User: Which surface of the target does this antibody Fv cover? The target is a cupin domain-containing protein from Streptomyces.

Target sequence: MRVNTPGEADVFTTATGAMTSLATPSRGTSEVSAWTVHMPAHSRGPLHSVDREQVWLPLSGTLTIEVDGEDRSVAPGQAAILPAGEPRQIRTGEEAAEVVVCMANHCLATVTATGEVRQVPWTE

Starting Fv: VH: QVQLVQSGAEVKKPGASVKVSCKAFGYTFTDYAMHWVRQAPGQGLEWVGWIVINSGETNYAQKFQGRVTMTRDTSISTAYMELSRLRSDDTAVYYCARSADPYIAPNDLKYWGQGTMVTVSS VL: DIQMTQSPSSVSASVGDRVTIACRASQSIYSFLNWYQQRPGKAPQLLIYAASKLQSGVPSRFSGSGSGTDFTLTINSLQPEDFATYYCQQGLSNSVTFGGGTKLEIK

Reply: It covers the target's strand and loop from V11 to T16, a patch around R44, P46 and H48, and the stretch from V117 to W122. Numbering is sequential along each chain, with no antibody scheme applied. All structures and binding outcomes here are computed predictions, not measurements. Each variant is compared with the reference, meaning the best design so far.

User: Heavy-chain Y103, in CDR-H3, rests against target M19, P46, H48 and W122. Is the interaction likely to be reinforced by Y103H?

Reply: Yes, it is predicted to be reinforced, and this variant becomes the reference. Histidine keeps those neighbours and adds a hydrogen bond to target T16. Elsewhere, heavy-chain D101 gains a hydrogen bond to target H48, while light-chain K53 loses its bond to the target V117 backbone. A compact polar ring probably suits this threonine-edged site.

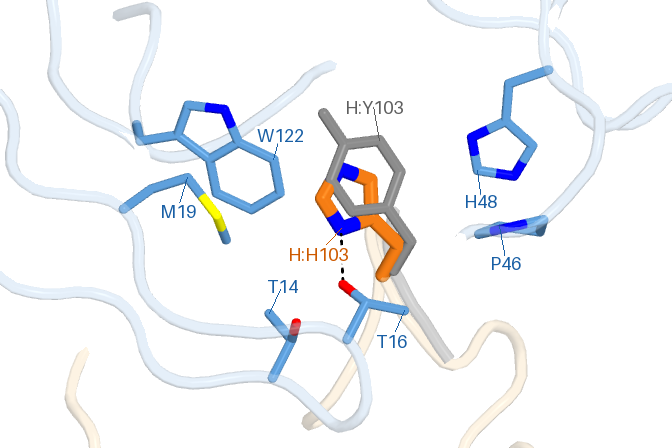
Heavy-chain Y103H, with the old side chain gray, the new one orange, and target T14, T16, M19, P46, H48 and W122 blue. Dashes in these pictures mark polar contacts in a single prediction; some don't hold up in repeat predictions, and the text doesn't count them.

User: Heavy-chain Y32, in CDR-H1, only grazes target A15. What is the expected binding outcome of Y32N?

Reply: Probably unchanged binding, so the reference stays. Asparagine makes the same glancing contact, which suggests that the aromatic ring adds little to the interface.

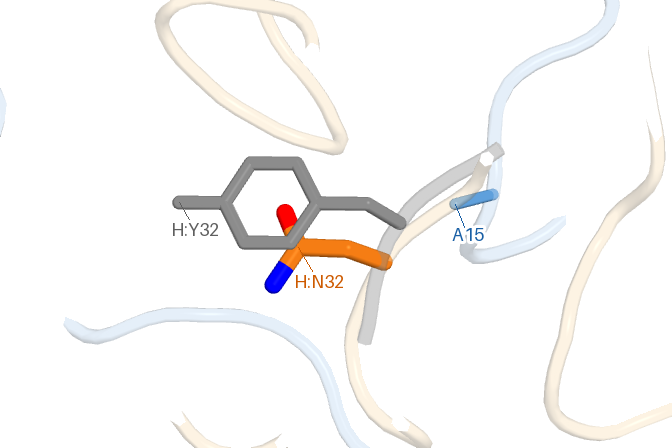
Heavy-chain Y32N with target A15.

User: Light-chain N94, in CDR-L3, hydrogen-bonds to the backbone of target V11 and T13. Is binding worse or better with N94D?

Reply: Neither; predicted binding is about the same, and the mutation is not kept. Aspartate lies against target F12 and T13 and bonds to both the backbone and side chain of T13, giving up V11. Heavy-chain H103 gains a bond to target T14, but heavy-chain D101 and H103 lose contacts with target H48, and light-chain Y30 loses its packing against target S26. The gains and losses may cancel.

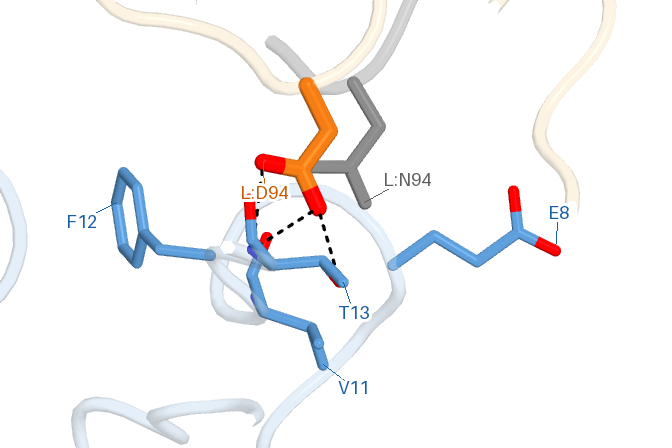
Light-chain N94D with target E8, V11, F12 and T13.

User: Light-chain Y49, a framework residue, leans on target R118. Is binding enhanced in the Y49D variant?

Reply: No, it is predicted to be diminished, so tyrosine stays. Aspartate forms a salt bridge with R118, while heavy-chain D101 and H103 lose their contacts with target H48. Heavy-chain D108 already pairs with that arginine, so another acid may not repay the loss of an aromatic face and the cost of shedding water.

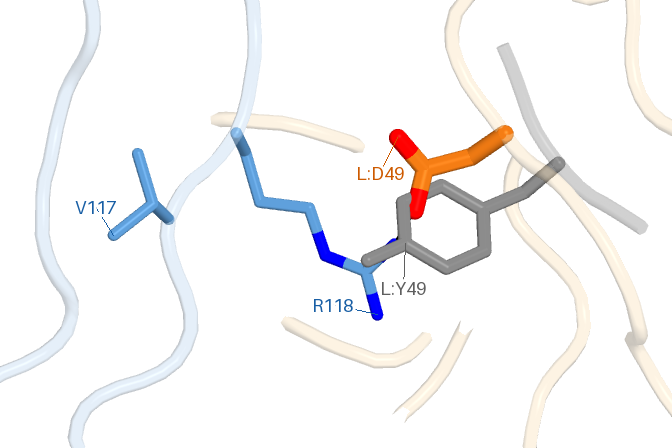
Light-chain Y49D with target V117 and R118.

User: Heavy-chain N107, in CDR-H3, has no lasting contact with the target. Does N107R improve complementarity at the interface?

Reply: Yes, modelled binding improves, and N107R joins Y103H in the reference. Arginine makes a hydrogen bond to the backbone of target T13. Its long side chain probably spans a gap that asparagine cannot, giving the loop another hold on this strand.

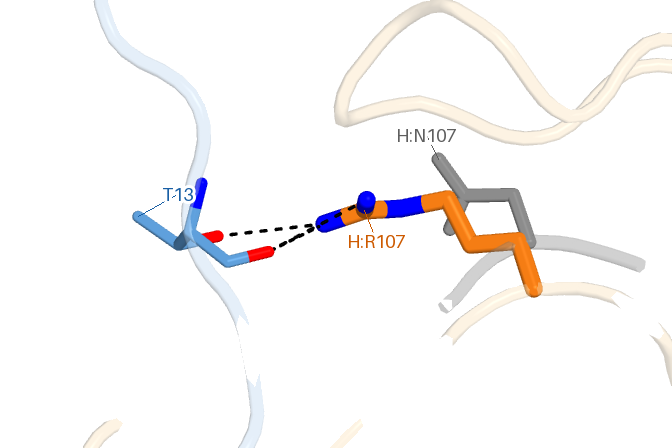
Heavy-chain N107R with target T13.

User: Heavy-chain T28, in CDR-H1, just brushes target R44. Would you class binding with T28N as increased, decreased or unchanged?

Reply: Essentially unchanged in the prediction, and the reference stands. Asparagine also only brushes R44, so exchanging these small polar residues at the rim seems to matter little.

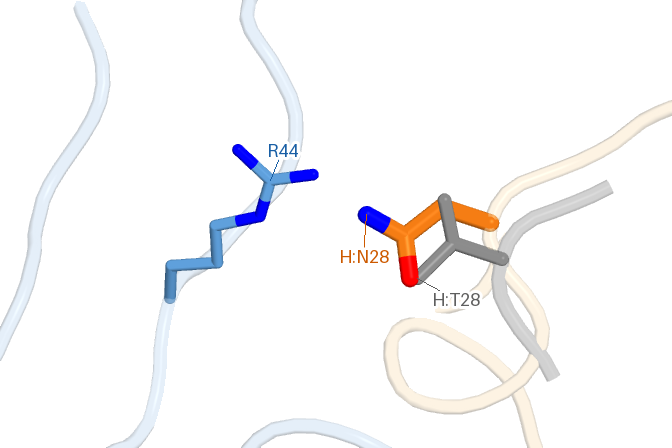
Heavy-chain T28N with target R44.

User: Heavy-chain W50, in CDR-H2, lies against target T13 and T14. Is W50N likely to reinforce the interaction?

Reply: No, it is predicted to undermine it severely, and tryptophan is retained. Asparagine makes no persistent contact with the target. The broad indole ring presumably supplies a surface for this strand that a short amide cannot replace.

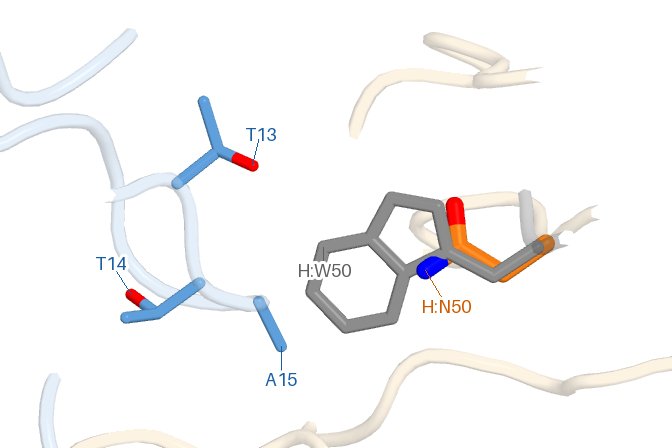
Heavy-chain W50N with target T13, T14 and A15.

User: Heavy-chain I104, in CDR-H3, sits among target H48, A109, V111 and R118. What outcome is expected for I104F?

Reply: Improved binding is expected, and I104F is carried into the reference. Phenylalanine keeps target H48, A109 and V111, leaves R118, and reaches P46 and V120. Light-chain K53 regains its bond to the target V117 backbone, while heavy-chain P102 loses its packing with target P46. The larger ring likely fills this mostly nonpolar hollow more completely.

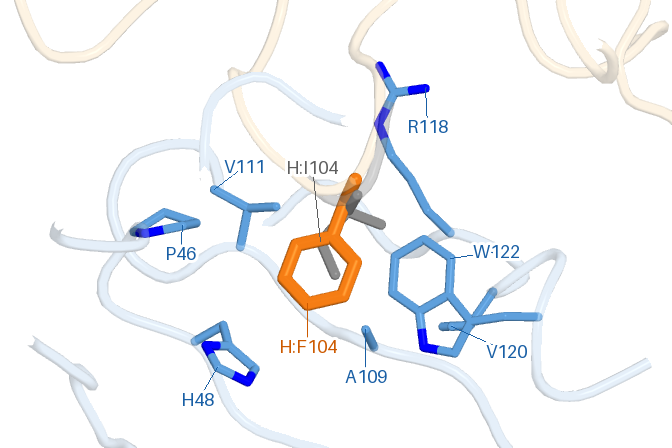
Heavy-chain I104F with target P46, H48, A109, V111, R118, V120 and W122.

User: Light-chain S31, in CDR-L1, makes only faint contact with target Q119. Is binding worse or better with S31K?

Reply: Neither, as computed, so serine remains. Lysine is just as marginal against Q119, and its added length and charge appear to find no partner.

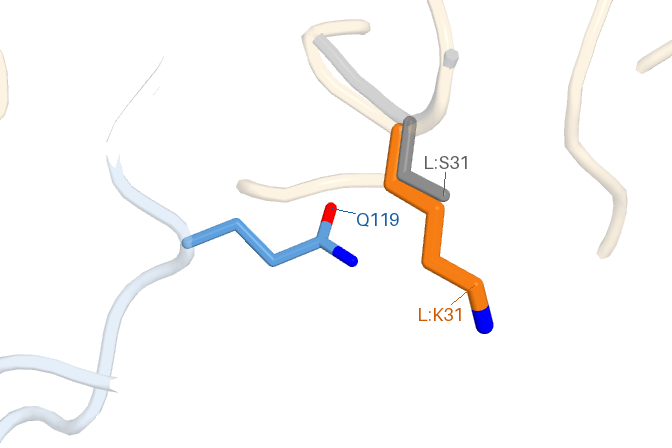
Light-chain S31K with target Q119.

User: In the current reference, heavy-chain H103 hydrogen-bonds to target T14 and T16 and nestles against M19, P46 and W122. Is binding enhanced by the reversion H103Y?

Reply: No, predicted binding is diminished, and histidine stays. Tyrosine touches target T14, M19, P46 and W122 but makes neither hydrogen bond. A new bond from light-chain Y49 to target E116 apparently does not compensate. Histidine comes out ahead in both backgrounds, which supports the inference that its polar contacts matter.

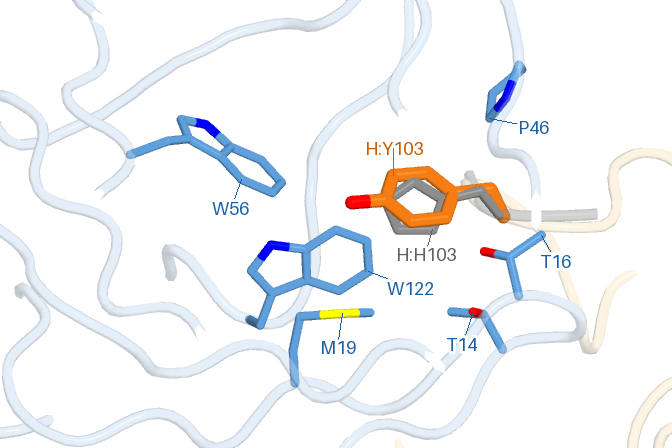
Heavy-chain H103Y with target T14, T16, M19, P46, W56 and W122.

User: Heavy-chain D31, in CDR-H1, forms a salt bridge with target R44. Does D31W improve complementarity?

Reply: No, modelled binding is about the same, and the reference keeps aspartate. Tryptophan rests against R44 in place of the salt bridge. Aromatic rings often pair well with arginine, so one interaction may substitute for the other, or this position may simply contribute little.

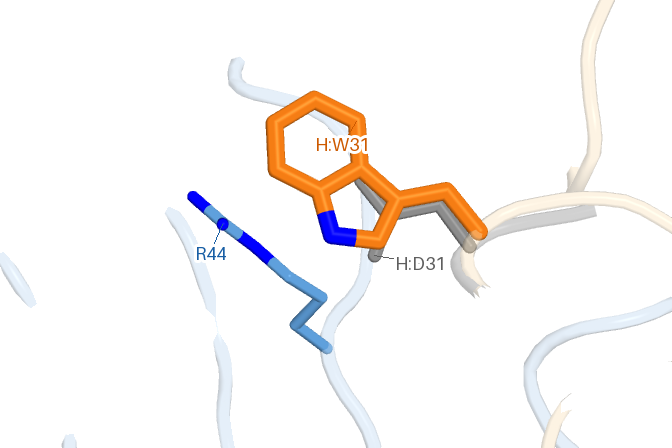
Heavy-chain D31W with target R44.

User: Heavy-chain W50 still covers target T13 and T14. Is binding increased, decreased or unchanged by W50Q?

Reply: Decreased, by prediction, so the mutation is dropped. Glutamine scarcely reaches target T13, although light-chain Y49 gains a hydrogen bond to target E116. Both amides tried here forfeit tryptophan's packing, which points to a need for its large, flat surface.

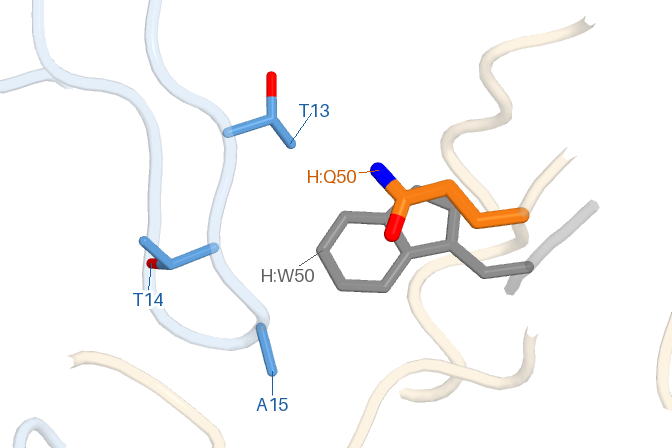
Heavy-chain W50Q with target T13, T14 and A15.

User: Heavy-chain A105, in CDR-H3, is tucked against target R118. Is the interaction likely to be reinforced by A105Y?

Reply: No, it is predicted to be undermined, and alanine stays. Tyrosine touches target R118 and Q119 and hydrogen-bonds to the Q119 backbone, while light-chain Y49 gains a bond to target E116. These added contacts do not explain the decline. One possibility is that the bulky ring strains the loop.

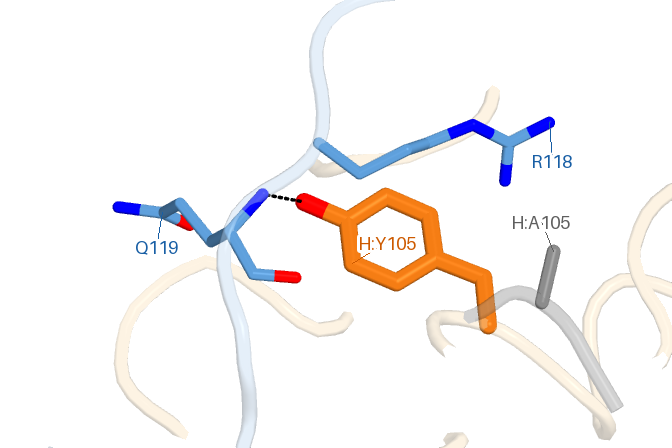
Heavy-chain A105Y with target R118 and Q119.

User: Heavy-chain V52, in CDR-H2, abuts target A15. What is the expected binding outcome of V52T?

Reply: Probably unchanged binding, so valine remains. Threonine holds the same contact, and heavy-chain S55 comes to rest on target P40. Valine and threonine share a branched shape, which may be all this spot requires.

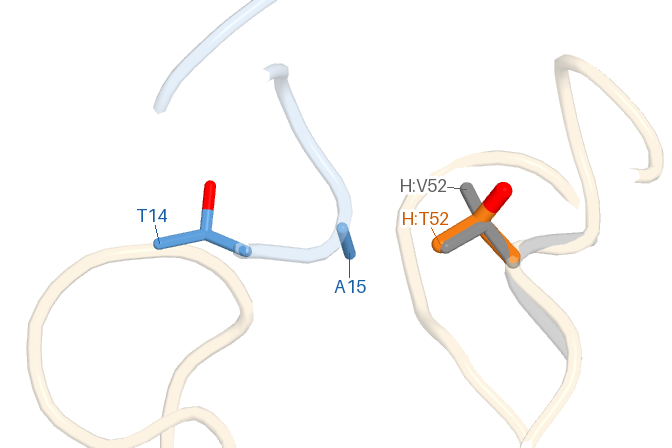
Heavy-chain V52T with target T14 and A15.

User: Which design is best overall?

Reply: The one carrying heavy-chain Y103H, I104F and N107R, all in CDR-H3, with the light chain unaltered. Its predicted binding is far better than that of the starting Fv, and its interface is modelled with confidence.

Final Fv: VH: QVQLVQSGAEVKKPGASVKVSCKAFGYTFTDYAMHWVRQAPGQGLEWVGWIVINSGETNYAQKFQGRVTMTRDTSISTAYMELSRLRSDDTAVYYCARSADPHFAPRDLKYWGQGTMVTVSS VL: DIQMTQSPSSVSASVGDRVTIACRASQSIYSFLNWYQQRPGKAPQLLIYAASKLQSGVPSRFSGSGSGTDFTLTINSLQPEDFATYYCQQGLSNSVTFGGGTKLEIK

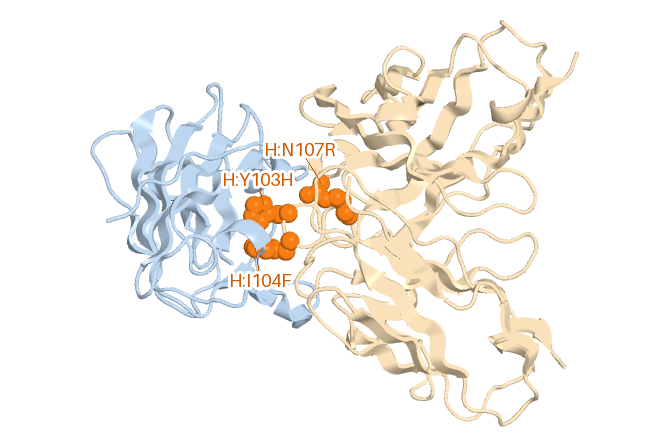
The whole final complex, with the target pale blue, the binder pale orange, and the side chains that differ from the start as orange spheres.

User: What does this target want from a binder?

Reply: The predictions favor a CDR-H3 that combines packing with well-placed hydrogen bonds. On the heavy chain, that means histidine at 103 to bond with target T14 and T16, phenylalanine at 104 for the hollow around target P46, A109, V111 and V120, and a long donor such as arginine at 107 to reach the target T13 backbone.

Around that loop, they favor keeping the aromatic faces of heavy-chain W50 on target T13 and T14 and light-chain Y49 on target R118, along with a small residue at heavy-chain 105. The salt bridge from heavy-chain D108 to target R118 and the backbone bond from heavy-chain P102 to target A15 persist, though no variant tests them. Heavy-chain 28, 31, 32 and 52 and light-chain 31 and 94 tolerate the mutations tried, without clear gain.

The predictions argue against amides at heavy-chain 50, tyrosine at heavy-chain 103 or 105, and aspartate at light-chain 49. A new salt bridge or hydrogen bond does not by itself promise better predicted binding when it comes with lost packing or added bulk.